Designing a minibinder against a Paracoccaceae helix-turn-helix protein

Target sequence: MAGEGGEHWTKMIRQNMEYPAWRALSPYAQALYPWIKLEWKGPSNNNNGRIQMSVRQAAHLLGCSTKTGAKALIELQQKGWIVVTQVAVLGVKGKARAHSYELTEIALPKGLGDVSAAKGNPVPRNLFRDWRPGDDFPVAEVRTNNPCRKNGI

Starting binder: SEDENEIWISSKASKADVFLFLLENMLYNYRKRAKEGDDDEASFEEAWKLFKEHLKLSIKAAKKERS

Structure prediction before any mutation:
């Protein structure tokens, strides 16, 4: 059903989907990634690093449980496709339930305060290129009420 | 400059469309590796496992959708 709103497009790169980091993703994590990438507004309005995706939104887009949606977001971090740039905080109004993300395929906007962008034009980190089995990248938890079982993050 | 290297996905895509895109991409990658002689059995089995899972999910998503 086509609505009155504008149509937006995103580009998936076949060569990037040949890396071991892509093949190690579950089918749900693979499917979630284009939906996250569709939230990127392009190079002229670069919102990379400020892209939000809640667990409920992920589950809705994938047609799965919130547990499966949360796992997909974790997998994308583990395999170097996304990085959390701002951890979700439950506000007084319940608004801040989603992490903000960087897509590592895309450069952060200039001045976002990342070490990789400190001195020159930002470049994509493409962390997934360096991923190897057994070497998952760090993740930020996607459950906000999880007891503190670990010594911080 | 590498148009076949890029696949464009619309914000108007259905859930099924996205799973079908992933299925198409797997077939494309398999054909490319076979043409280049890189089609060992382990890589083939991995691709077919993912293929079957994506097909199942695309059917499930299509059953949930109406237009």

All structures here were computer models, and their effects on binding were predicted, not measured.

The first variant was S14F+R33F. Binder S14, in a loop, grazed target W35, and R33, in the first helix, sat near the like-charged target R23. As modeled, the pair appeared to impair binding severely, and the starting design remained the current lead. No reliable pose emerged, so neither phenylalanine could be singled out.

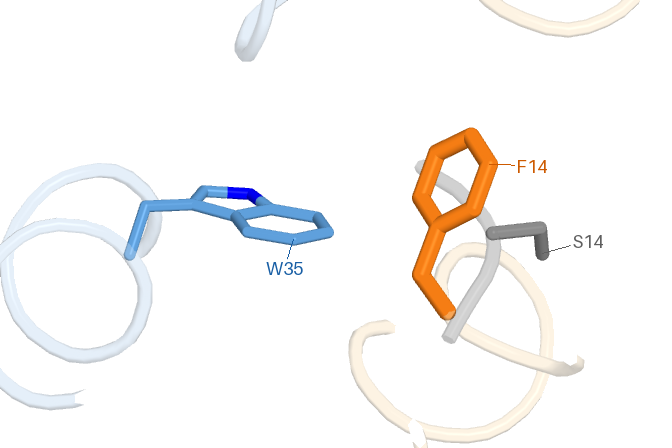
S14F overlaid on the earlier pose near target W35, with the old side chain gray, the new one orange and target residues blue. The close-ups each come from a single predicted structure, whose polar contacts are dashed; the text follows the consensus of the predictions, so the two can differ.

M26R replaced a first-helix methionine that had no consistent target contact. Its predicted effect on binding was neutral, and it was set aside. The arginine only brushed target R23 and Q30, probably too lightly to matter.

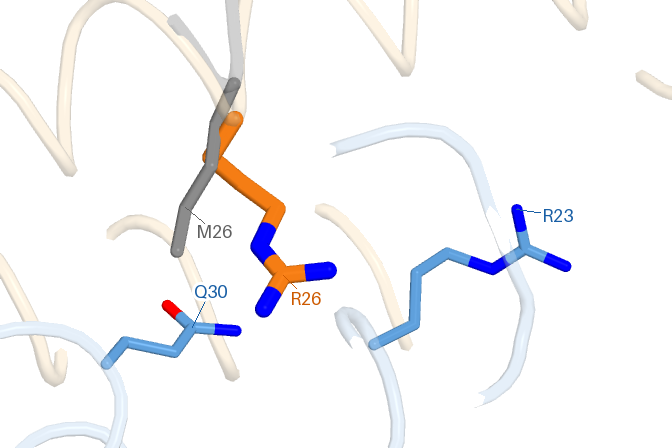
M26R with target R23 and Q30.

E6Q changed a glutamate in the binder's strand that lay against target K11 and formed a salt bridge with it. Relative to the current lead, the computed interaction was neither stronger nor weaker, and the swap was dropped. Glutamine still lay against K11, suggesting that the charge pairing was dispensable.

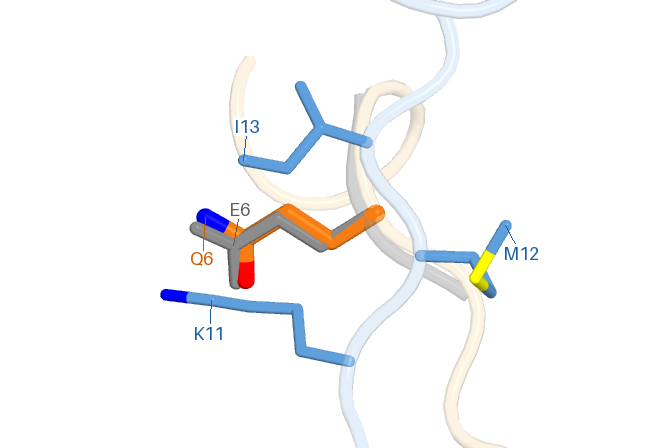
E6Q with target K11, M12 and I13.

In K15R+K35E, the binder's loop residue K15 had rested on target L61 and G63, while K35 in the first helix had no lasting contact. The model left binding essentially unaffected, and neither swap was kept. R15 hydrogen-bonded to the backbone of target H60 and L61, but binder K64 lost its bond to target G63, perhaps offsetting this. E35 stayed out of the interface.

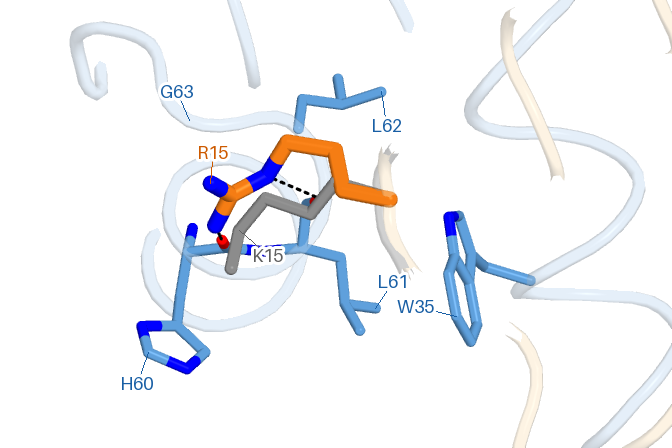
K15R with target H60, L61, L62 and G63.

E2T altered a residue in the binder's N-terminal loop that did not engage the target. The predicted effect was negligible, and the lead stood. Threonine found no partner either, which probably explained the indifference.

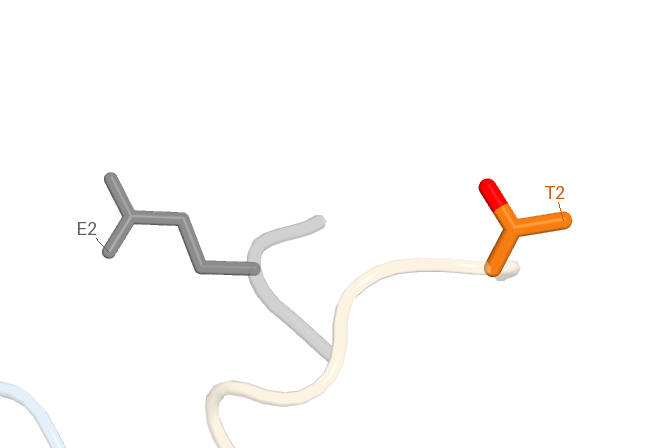
E2T, with the old binder overlaid on the new pose and no target residue near enough to draw.

Next came S10P+K12S. Binder S10, in the strand, hydrogen-bonded to target E7 and touched W9, and K12 in the following loop leaned on E7. The predicted interaction matched the current lead's, so the pair was left behind. Proline kept contact with both target residues while S12 took up a hydrogen bond to E7, a plausibly even exchange.

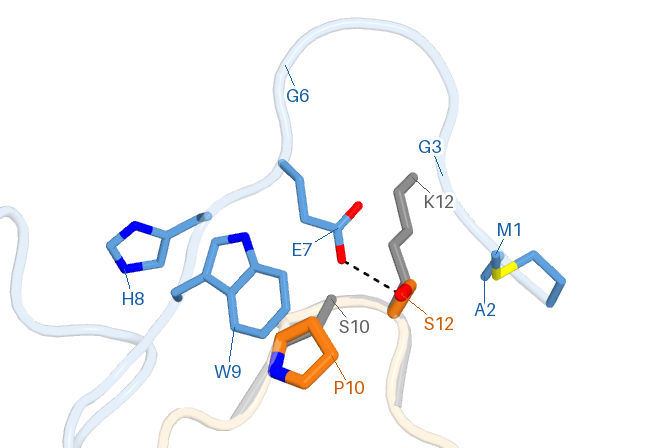
S10P+K12S with target E7, H8 and W9.

In N5Y+F21L, binder loop residue N5 had paired through its backbone with target R14 and hydrogen-bonded to the backbone of Q15. F21, in the first helix, had lain against target M12 and M17. In the model the pair enhanced binding, and it became the current lead. Y5 kept only the backbone pairing, L21 had no regular contact, and binder N29 now touched target E18. These contacts did not explain the gain, and neither swap was tested alone.

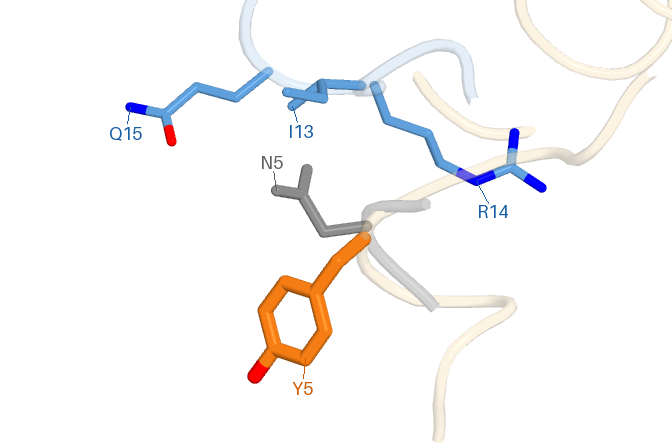
N5Y with target I13, R14 and Q15.

S10R+R33Q replaced the binder serine bonded to target E7 and the arginine near target R23. The predicted effect was unfavorable, and the pair was discarded. R10 formed a salt bridge with E7 and Q33 removed the like-charge pairing, both attractive on paper. However, R10 lost target W9, binder W8 lost target T10, and binder N29 lost target E18. Looser packing along the strand may have outweighed the improved charges.

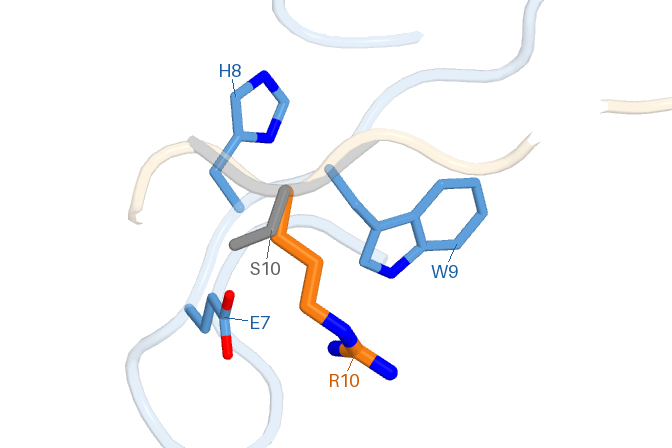
S10R with target E7, H8 and W9.

K15T+L57V changed the binder lysine resting on target L61 and G63, along with a second-helix leucine touching target P27 and Y28. Against the current lead, the computed interaction was stronger, and both swaps were carried forward. T15 hydrogen-bonded to the backbone of target L61 and touched L62, V57 kept the leucine's partners, and binder F19 reached target P27. Arginine at 15 had made similar contacts without benefit, so the shorter side chains may simply have let the helices settle better, though their separate contributions were unknown.

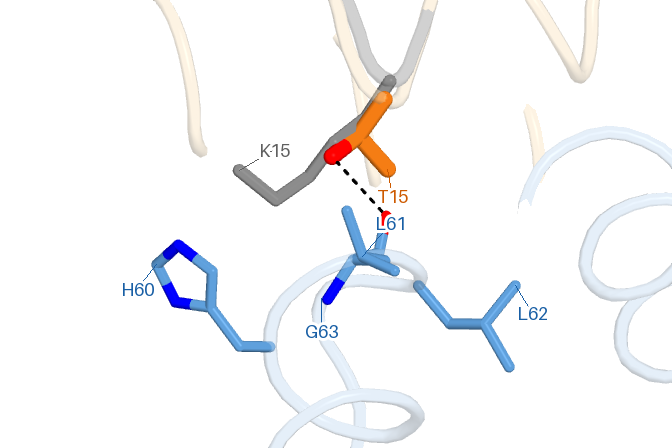
K15T with target H60, L61, L62 and G63.

In D3I+E6A, binder loop residue D3 had a backbone hydrogen bond to target R14, and E6 had its salt bridge with target K11. Modeled binding appeared greatly impaired, and the lead was retained. There was no trustworthy pose to inspect. Since E6Q had been tolerated, lost charge at 6 seemed an insufficient explanation. Alanine's short reach, its weaker strand preference or the new isoleucine could have contributed.

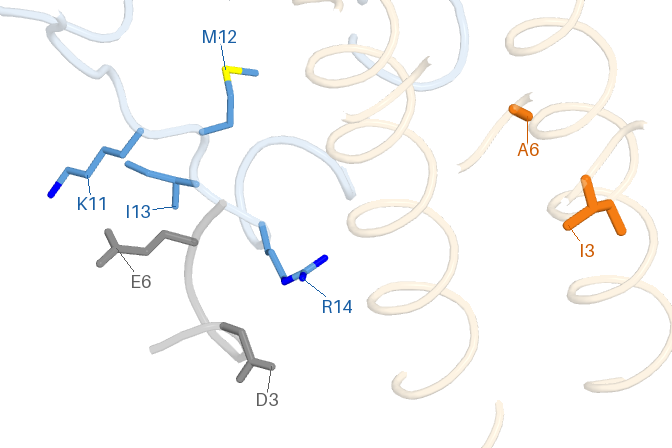
D3I+E6A overlaid on the earlier pose near target K11, M12, I13 and R14.

M26R was then tried on the current lead, where the methionine still had no consistent contact. The predicted effect was favorable, and this variant took over as lead. R26 now hydrogen-bonded to target Q30 and to the backbone of R23 and L25. Binder F19 gained target L62, L22 gained P34, and N29 bonded to the backbone of M17, although binder H54 let go of Q30. Arginine can donate several hydrogen bonds at once, and the intervening swaps had probably positioned the helix to allow bonds that the same swap could not make earlier.

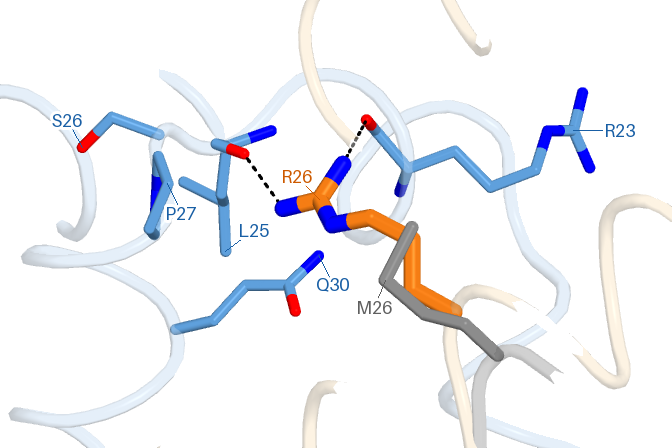
M26R with target R23, L25, S26, P27 and Q30.

F19L+R26M altered that arginine and a first-helix phenylalanine nestled among target P27, Y28, A31 and L62. The predicted interaction was far weaker than the current lead's, and neither swap survived. L19 only skimmed A31, and M26 only skimmed Q30. Methionine could not replace the hydrogen bonds, and leucine was probably too small to span the hydrophobic patch, but the pair did not show how much each cost.

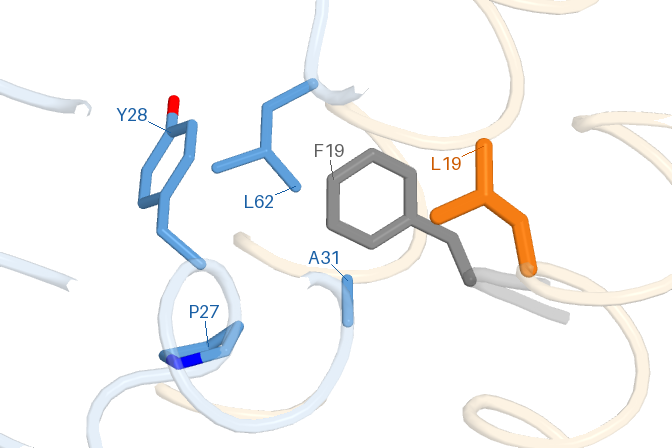
F19L with target P27, Y28, A31 and L62.

S10N+E24R replaced the binder serine contacting target E7 and W9, and a first-helix glutamate salt-bridged to target R14. Binding appeared unaffected in the model, so the lead held. Asparagine preserved the bond to E7, while R24 made no stable contact and binder N25 lost its bond to R14. These polar links to R14 apparently contributed little.

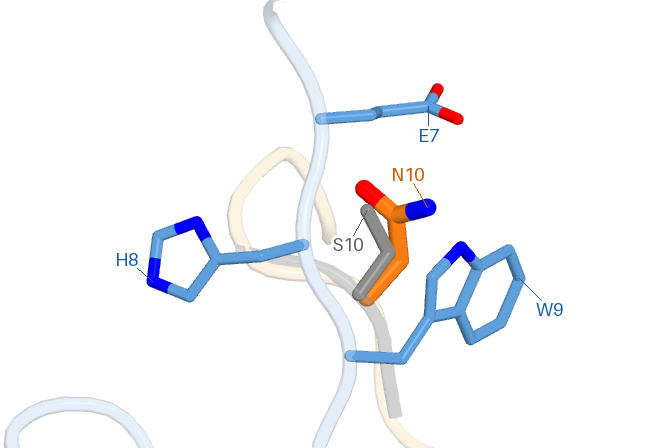
S10N with target E7, H8 and W9.

In I9V+E24K, the binder's strand residue I9 had paired with the backbone of target T10 and touched M12 and P34, while E24 again started bridged to R14. The predicted effect was neutral, and the pair was not adopted. Valine lost M12 but kept P34 and the backbone pairing, probably the more important features. K24 found no partner, further evidence that the salt bridge was optional.

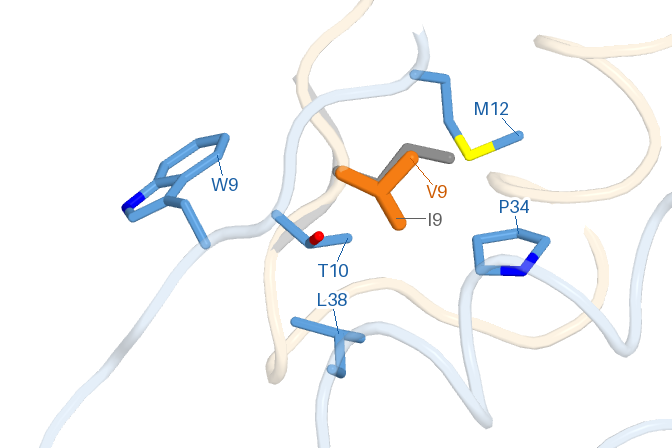
I9V with target T10, M12 and P34.

S10T changed only the binder serine beside target E7 and W9. The computed interaction was about as strong as the current lead's, which stayed. Threonine's hydroxyl presumably stood in for serine's, as the bond to E7 and the contact with W9 both persisted.

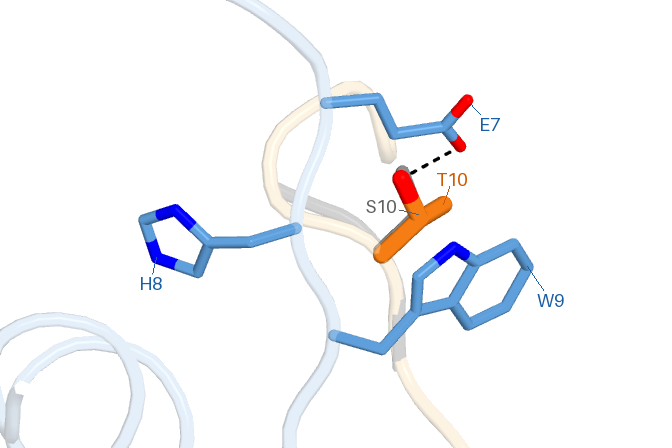
S10T with target E7, H8 and W9.

Y5D+E53M replaced the binder tyrosine paired with target R14 and a second-helix glutamate lying against target P27. The model showed no appreciable change in binding, and the swaps were not kept. D5 held the same backbone bond and M53 still touched P27, suggesting that neither contact needed its previous side chain.

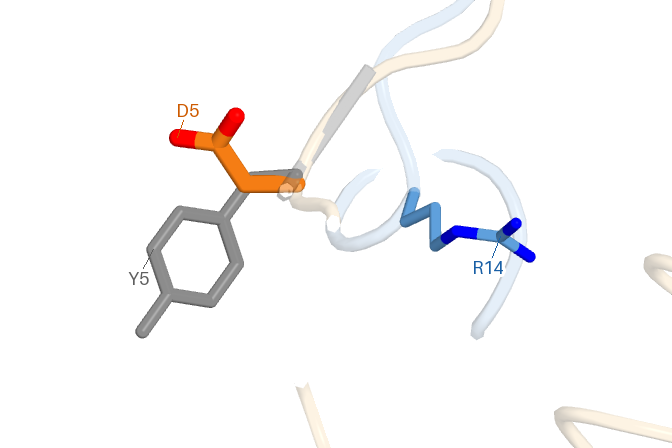
Y5D with target R14.

The best design overall carried N5Y+K15T+F21L+M26R+L57V. It had a confidently modeled interface and was predicted to bind far better than the start.

Final binder: SEDEYEIWISSKASTADVFLLLLENRLYNYRKRAKEGDDDEASFEEAWKLFKEHLKVSIKAAKKERS

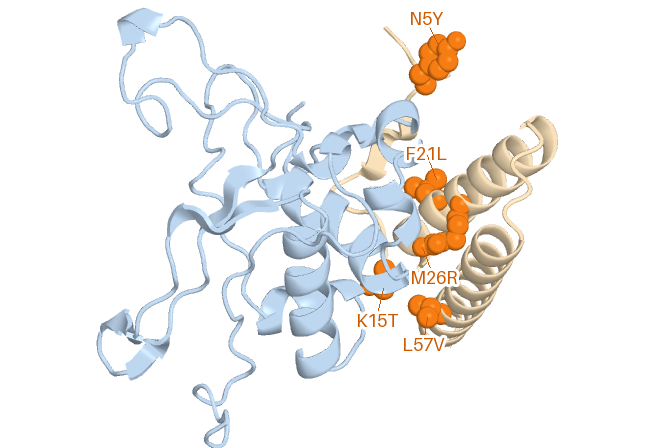
The final complex, with the target pale blue, the binder pale orange and the changed side chains as orange spheres.

For this target, the predictions favored a binder strand running antiparallel to target H8 through R14, with backbone bonds from binder positions 5, 7, 9 and 11. Position 9 accepted isoleucine or valine against target P34, and position 10 accepted serine, threonine, asparagine or proline beside W9. They also favored a hydrophobic helix face, with binder V18, F19 and L22 around target A31 and the large aromatic at 19 spanning P27, Y28 and L62. Binder V18 and L22 were never varied, so their role rested on contacts alone. Arginine at 26 helped when it could reach target Q30 and the nearby backbone, and threonine at 15 and valine at 57 were favored together.

Salt bridges from binder positions 6 and 24 appeared expendable, and pairing charges was no guarantee of improvement. The combinations to avoid were F19L+R26M, D3I+E6A, S14F+R33F and, less severely, S10R+R33Q. Both replacements of binder R33 came in unfavorable pairs, so the predictions gave no support for removing it despite the like charge nearby.